# Substitutions in an antibody Fv designed against a sigma-70 region 4 protein

The target is an RNA polymerase sigma-70 region 4 domain-containing protein from Bacteroidota.

Target sequence: MVDSGSDSNPDRELTADSLKKEITAVLRVLSFREAEIISAYFGLNGVPQMNLDEIAENYDLTRERVRQIKERAIRRLRRASTSKLLKSYL

Starting Fv, numbered sequentially along each chain: VH: QVQLVQSGAEVKKPGSSVKVSCKASGGSISYGGLHWVRQAPGQGLEWMGIIYPASGVAYYNQRFKGRVTITADESTSTAYMELSSLRSEDTAVYYCARPSFGPKNLGELNVWGQGTLVTVSS VL: DIVMTQTPLSLSVTPGQPASISCRSSQSVVDDYGDTYLHWYLQKPGQSPQLLIYEVSNRFSGVPDRFSGSGSGTDFTLKISRVEAEDVGVYYCMQSLHLLFTFGQGTKLEIK

This is the structural model for those sequences.
């Protein structure tokens, strides 16, 4: 029986601001387009948070291409991050 | 269209610091990143770093680590580059640059300031 | 770091004749999705750099059609089919695949 008790620690908080700072710190491992799309997806660096359709329209890409870029970028961020908390969140 | 207007030329002594400003006209600097690029006389272009003004996070070319600080003030739509411990080889024109706002091709720098000549001489 | 190497570093051309500038990157500037982050700039005397070509071959707004770009992977070329006096300046390639954008050394184009 797998215990999920680690999720119940009340002192470990993932705030939107904390997550945004961790993502911003590792953005350099992404291609520039991936970084900009992730910034839009999470609403970072002054970019309004957007859904996949909005990102696709603004970047002249298909929704499917945006989804692929987002998923691959998130995997790269998980691999590059030294934070166990960020890795579990993504 | 957004225009980037930089502060005027400066003459500095070795060992001092310079702070160059870059003000956005006709828009905000808050969206996306703003870059700094320098060019020594008769030389090529050298990328110095980027700031994301909304978060205050900056990334630097490691060649300048410890000597360059890039900041931004969203309320005045102005970015700043400060270079400390100046040497004669820091004599250069310093440019701010960014992609246009809007979709597509965010990696090409197509909006440039007019440049700021910083002369370091004793 | 991705090093961008331009050849030639200086080019002297008779008006009306073609010019060709090569740019080579030390590693691929193509992302996993097939997009290529290679751009060309012109810096005319006394001016800020200006974007000419983005993503290998796309002319930026207002750039005359005598300018064209081509290439793939690590090898890229900017061509000017008929050089005019206003084309004088220094041409730079630049990669923006990753932060730490890097420029080629520049190619100075002069008129004979």
């Amino acid at each position: 029986m797998v215990d999920s008790g680690s999720d119940s620690n009340p002192d470990r908080e993932l705030t939107a601001d904390s997550l945004k700072k961790e993502i911003t710190a590792v953005l350099r491992v992404l291609s520039f387009r991936e970084a900009e799309i992730i910034s839009a997806y999470f609403g970072l660096n002054g970019v309004p948070q957007m859904n996949l359709d909005e990102i696709a329209e603004n970047y002249d890409l298909t929704r499917e291409r945006v989804r692929q870029i987002k998923e691959r970028a998130i995997r790269r961020l998980r691999r590059a991050s030294t934070s166990k908390l960020l890795k579990s969140y993504l | 269209q957004v225009q980037l207007v930089q502060s005027g030329a400066e003459v500095k002594k070795p060992g001092s610091s310079v702070k160059v400003s870059c003000k956005a006209s006709g828009g905000s600097i808050s969206y996306g990143g703003l870059h700094w690029v320098r060019q020594a006389p008769g030389q090529g272009l050298e990328w110095m770093g980027i700031i994301y003004p909304a978060s205050g996070v900056a990334y630097y070319n490691q060649r300048f680590k410890g000597r360059v600080t890039i900041t931004a003030d969203e309320s005045t739509s102005t970015a700043y580059m400060e270079l400390s411990s100046l040497r004669s080889e820091d004599t250069a024109v310093y440019y701010c640059a960014r992609p246009s706002f809007g979709p597509k091709n965010l990696g090409e720098l197509n909006v440039w300031g007019q440049g700021t000549l910083v002369t370091v001489s004793s | 770091d991705i090093v961008m190497t331009q050849t030639p570093l200086s080019l002297s051309v008779t008006p009306g004749q073609p010019a060709s500038i090569s740019c080579r990157s030390s590693q691929s500037v193509v992302d996993d999705y097939g997009d290529t982050y290679l751009h060309w700039y012109l810096q005319k005397p006394g001016q800020s750099p200006q974007l000419l070509i983005y993503e290998v071959s796309n002319r930026f707004s207002g750039v005359p059609d005598r300018f064209s770009g081509s290439g793939s992977g690590t090898d890229f070329t900017l061509k000017i089919s008929r050089v005019e006096a206003e084309d004088v300046g220094v041409y730079y390639c630049m990669q923006s695949l990753h932060l730490l954008f890097t420029f080629g050394q520049g190619t100075k184009l002069e008129i004979k």

None of these binders has been made or assayed, and all structures and binding effects are computed predictions.

## 1. VH P103G

Relative to the starting design, VH P103G is predicted to bind far better and is carried forward. In CDR-H3, proline grazes target Tyr59, and glycine only brushes Asn58 and Tyr59. Elsewhere, VH Asn105 meets target Glu36 and VL Tyr37 hydrogen-bonds to the target Arg33 backbone, although VL Asp35 loses its packing against that arginine. Glycine may help indirectly, by letting the loop settle differently.

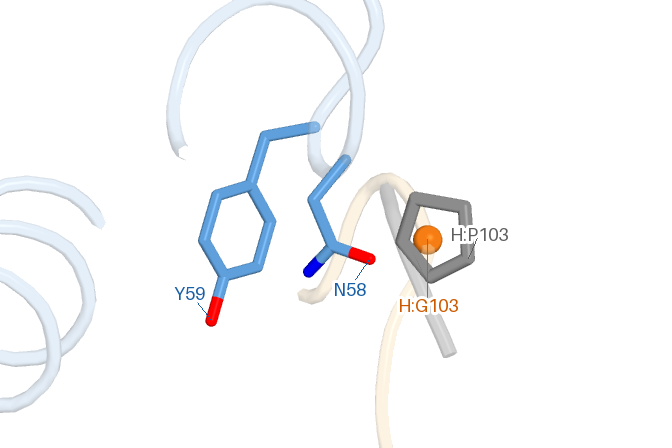
VH P103G near target Asn58 and Tyr59, with the old side chain gray, the new one orange and target residues blue. These views use one predicted model apiece and draw its polar contacts as dashes; the discussion ignores those that don't recur across predictions.

## 2. VL H98N

The modelled interaction suffers greatly with VL H98N. The CDR-L3 histidine hydrogen-bonds to the target Leu30 backbone, whereas asparagine only skims Leu30 through Phe32, perhaps for lack of reach. The backbone bond between VH Gly32 and target Asn45 also disappears.

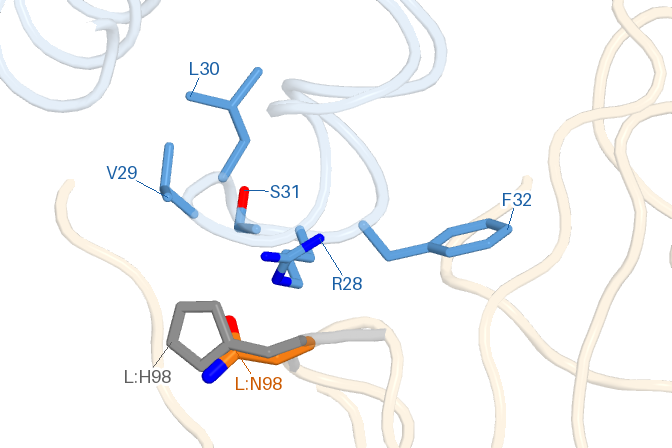
VL H98N beside target Arg28 through Phe32.

## 3. VH S55D and VL L99I

The mutant bearing VH S55D and VL L99I is expected to fall far short of the best design so far. Beforehand, VH Ser55 lightly contacts target Lys21, Thr24 and Asn45, while VL Leu99 rests against target Arg28 and Phe32. The mutant cannot be placed reliably, and neither substitution can be blamed alone.

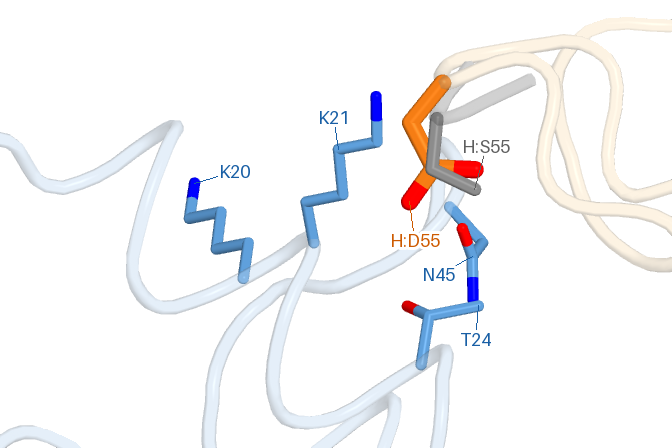
VH S55D, laid onto the earlier design's pose, near target Lys20, Lys21, Thr24 and Asn45.

## 4. VH P99S

Relative to the best design so far, VH P99S is predicted to bind worse. This CDR-H3 proline lies against target Phe32, but serine makes no lasting target contact. The aromatic ring probably prefers a nonpolar neighbor.

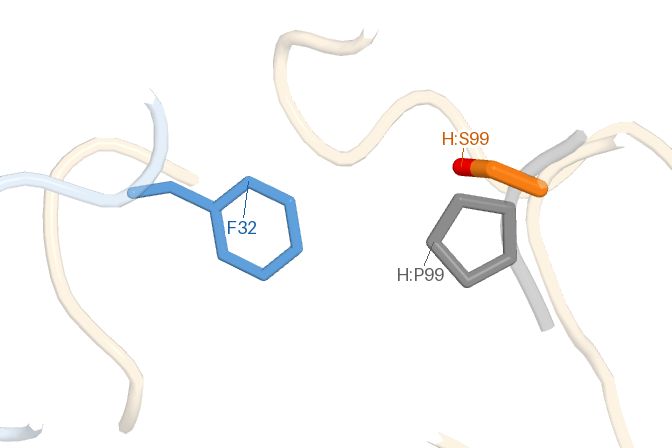
VH P99S near target Phe32.

## 5. VH G107Y and VL L99P

The computed interaction suffers severely with VH G107Y and VL L99P. VH Gly107 originally grazes target Phe32, and VL Leu99 leans on target Arg28 and Phe32. No dependable arrangement emerges for the mutant, so crowding by tyrosine and backbone strain from proline remain conjectures.

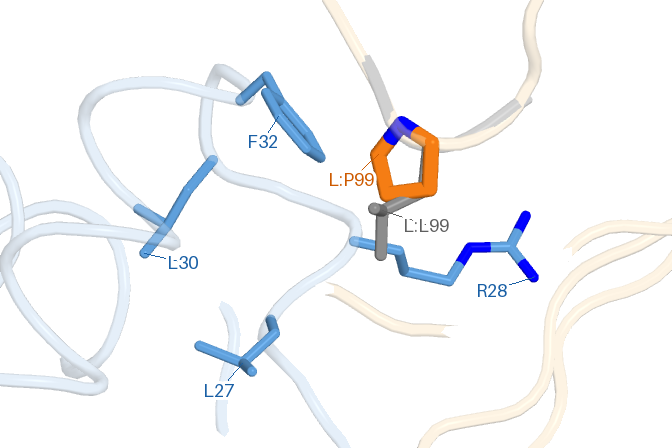
VL L99P with target Leu27, Arg28, Leu30 and Phe32.

## 6. VL L97F

The binder bearing VL L97F is predicted to underperform the best design so far. This CDR-L3 position keeps its backbone hydrogen bond to target Phe32, and the ring adds packing against Ser31, but VH Asn105 parts from target Glu36. Extra local contact apparently does not repay the added bulk.

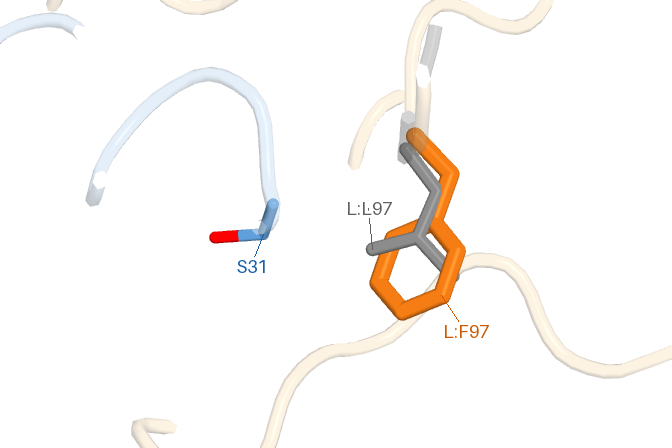
VL L97F beside target Ser31.

## 7. VL D35Y

Compared with the best design so far, VL D35Y is expected to bind better and is retained. In CDR-L1, a salt bridge to target Arg33 gives way to tyrosine packing against it. VH Gly103 gains a backbone hydrogen bond to that arginine, although VL Tyr37 loses its packing there. An aromatic ring may suit arginine's flat, charged group better than a carboxylate does at this position.

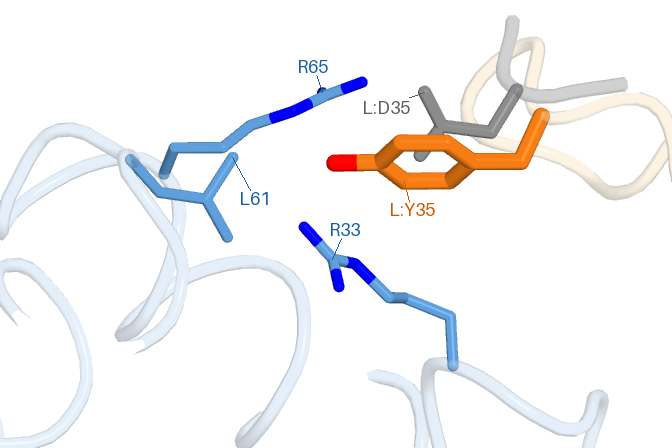
VL D35Y with target Arg33, Leu61 and Arg65.

## 8. VH Y52T and VL L99S

The modelled interaction deteriorates sharply with VH Y52T and VL L99S. Before substitution, VH Tyr52 in CDR-H2 covers target Thr24 and Asn45, and VL Leu99 meets target Arg28. Smaller polar residues plausibly remove support from both chains, but the mutant's placement is too uncertain to show this.

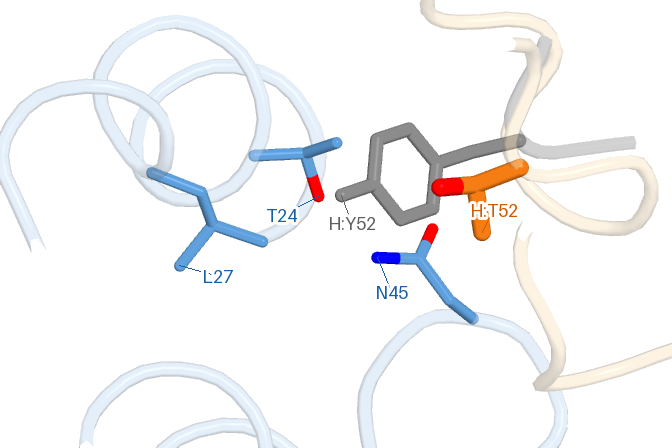
VH Y52T, laid onto the earlier design's pose, near target Thr24, Leu27 and Asn45.

## 9. VH K104N and VL D31Q

The mutant bearing VH K104N and VL D31Q is predicted to trail the best design so far by a wide margin. VH position 104 goes from skimming target Arg33 and Asp60 to bonding Arg33 through its backbone, while VH Gly103 loses its equivalent bond. VL Asp31 hydrogen-bonds to target Ser31, which glutamine scarcely reaches. VL Tyr33 also loses its hydrogen bond to target Glu34, and VL Asp32 approaches that like-charged residue. A disturbed CDR-L1 network may be responsible, though the substitutions are not separated.

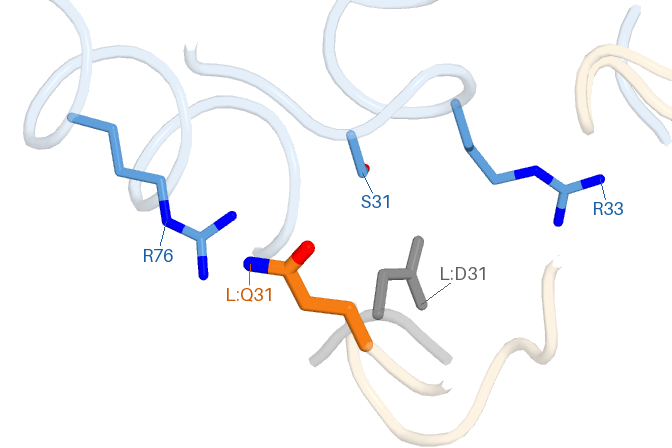
VL D31Q with target Ser31, Arg33 and Arg76.

## 10. VH P99L and VL S96A

The computed interaction benefits from VH P99L with VL S96A, and both are carried forward. Each position only brushes target Phe32, before and after. Within CDR-H3, however, VH Ser100 gains a hydrogen bond to target Glu36, VH Phe101 settles against target Phe32, and VH Lys104 meets target Glu57, while VH Gly103 and Asn105 give up contacts. The pair may reposition the loop, and neither earns the credit alone.

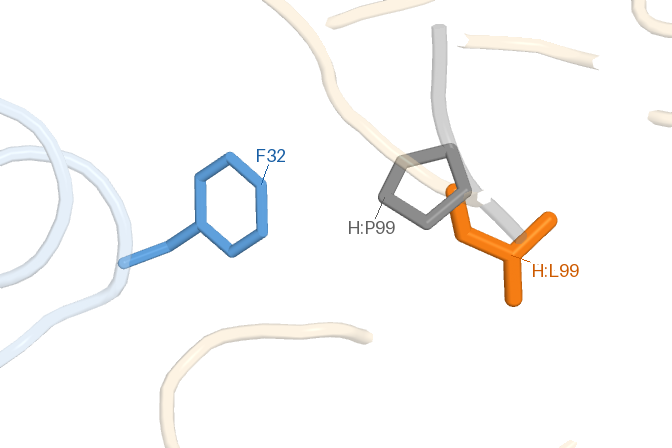
VH P99L near target Phe32.

## 11. VH G56M

The binder bearing VH G56M is expected to perform about like the best design so far and is not adopted. Neither glycine nor methionine steadily engages the target from this CDR-H2 position, which probably explains the tolerance.

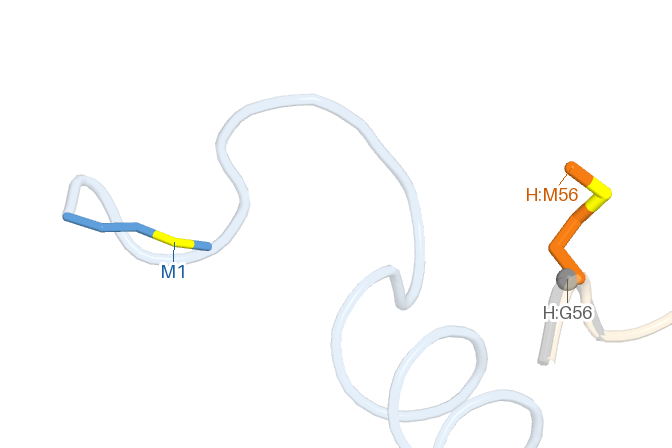
VH G56M with target Met1.

## 12. VL D32S

Relative to the best design so far, VL D32S is predicted to bind far worse. The CDR-L1 salt bridge to target Arg72 becomes a hydrogen bond, suggesting that the charge matters. VL His98 also loses its bond to the target Arg28 backbone and its packing against Leu30.

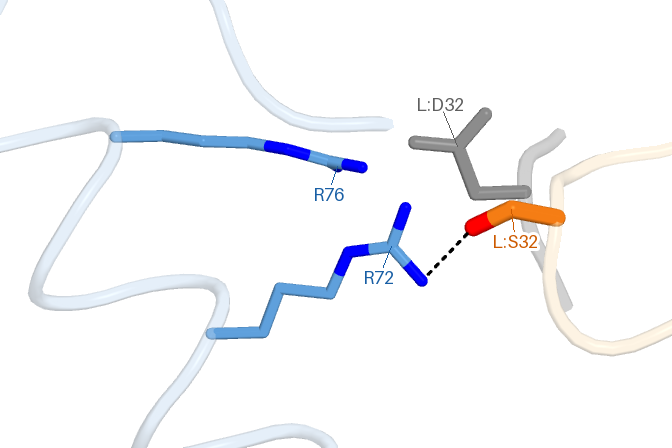
VL D32S near target Arg72 and Arg76.

## 13. VL L99S

The modelled interaction suffers with VL L99S alone. Serine, like leucine, lies against target Arg28, yet neighboring VL His98 loses its hydrogen bond to that residue's backbone and its packing against target Leu30. VH Lys104 also leaves target Glu57. Leucine may help hold CDR-L3 in place.

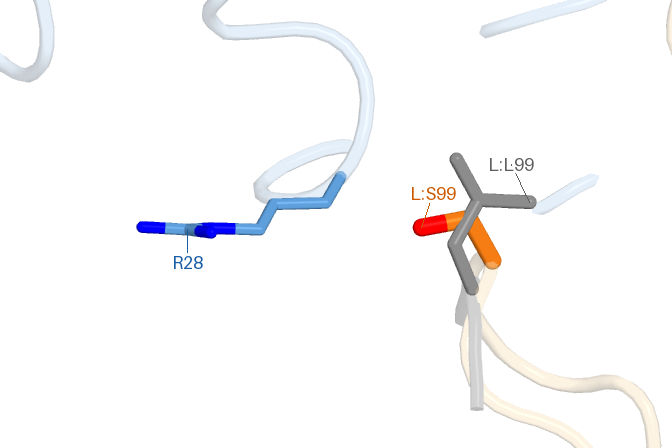
VL L99S beside target Arg28.

## 14. VH G32R

The mutant bearing VH G32R is predicted to greatly underperform the best design so far. Arginine preserves this CDR-H1 position's backbone bond to target Asn45 and adds a salt bridge to Glu36. However, VH Ser100 loses its bond to that glutamate, VH Phe101 leaves target Phe32, and VH Tyr31 leaves target Val47. The long side chain seems to displace more than it contributes.

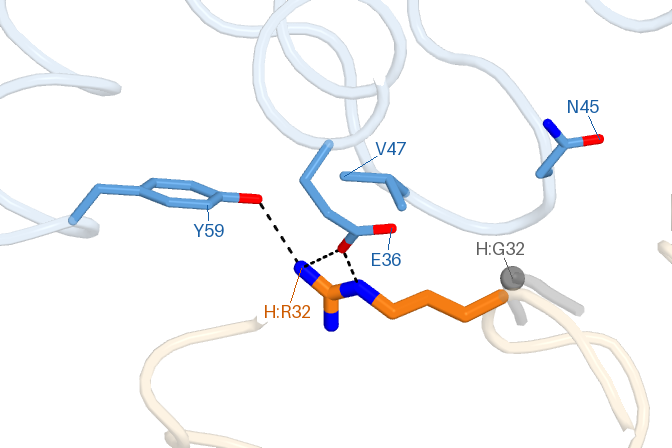
VH G32R with target Glu36, Asn45, Val47 and Tyr59.

## 15. VH L99P and VL H98Y

Against the best design so far, VH L99P with VL H98Y is expected to bind worse. Tyrosine lies along target Val29, Leu30 and Ser31 but lacks histidine's hydrogen bonds to the Arg28 and Leu30 backbones. The restored proline loses leucine's faint contact with target Phe32, and VH Ser100 and Phe101 release target Glu36 and Phe32, respectively. Either substitution could contribute.

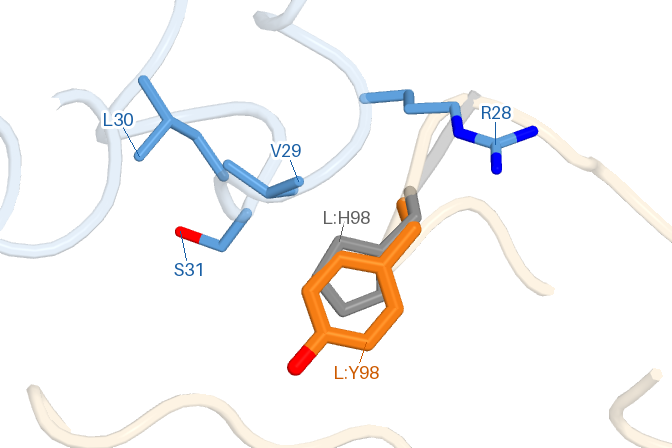
VL H98Y beside target Arg28 through Ser31.

## 16. VH S100G and VL D32S

The computed interaction suffers heavily with VH S100G and VL D32S. Glycine forfeits the hydrogen bond to target Glu36, and VL Ser32 again offers target Arg72 a hydrogen bond in place of a salt bridge. Because D32S alone carries a large predicted penalty, the cost of S100G is unresolved.

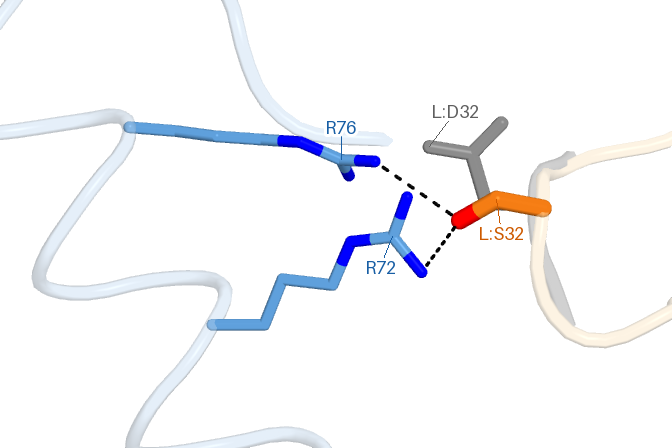
VL D32S in the double mutant, near target Arg72 and Arg76.

## Final design and predicted preferences

The best design overall is mutant 10, which carries VH P99L and P103G with VL D35Y and S96A. It has a confidently modelled interface and is predicted to bind far better than the start.

Final Fv: VH: QVQLVQSGAEVKKPGSSVKVSCKASGGSISYGGLHWVRQAPGQGLEWMGIIYPASGVAYYNQRFKGRVTITADESTSTAYMELSSLRSEDTAVYYCARLSFGGKNLGELNVWGQGTLVTVSS VL: DIVMTQTPLSLSVTPGQPASISCRSSQSVVDDYGYTYLHWYLQKPGQSPQLLIYEVSNRFSGVPDRFSGSGSGTDFTLKISRVEAEDVGVYYCMQALHLLFTFGQGTKLEIK

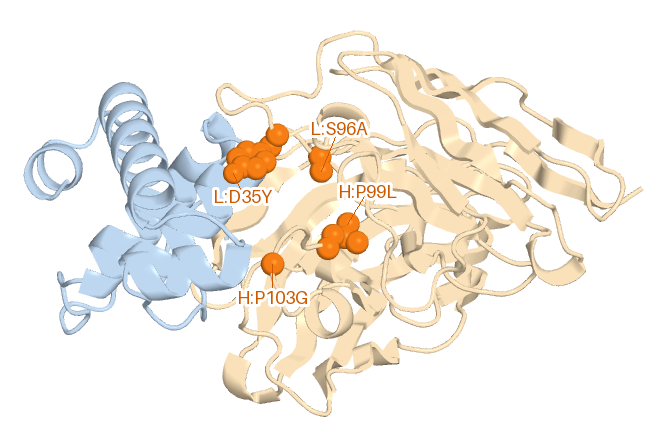
The final complex, with the target pale blue, the binder pale orange and side chains that differ from the start as orange spheres.

The predictions favor a binder that surrounds target Phe32 with nonpolar side chains, notably Phe101 of both VH and VL, and meets target Arg33 with VL Tyr35, Tyr37 and the acidic Glu55. VL Leu97 and His98 bond to the adjoining target backbone, apparently supported by VL Leu99. In CDR-L1, VL Asp32 supplies a negative charge for target Arg72, while VL Asp31 and Tyr33 hydrogen-bond to target Ser31 and Glu34.

On VH, Tyr31, Tyr52 and Tyr59 cover the target's loop at Asn45 to Pro48 and its helix around Thr24. Glycine is favored at VH 32 and 103, as is VH Leu99 paired with VL Ala96, a combination in which VH Ser100 reaches target Glu36.

The predictions argue against neutralizing VL Asp32, replacing VL His98 or Leu99, placing serine at VH 99, or enlarging VH Gly32 or VL Leu97. A new contact, even a salt bridge, is expected to be a poor trade when it displaces the surrounding network.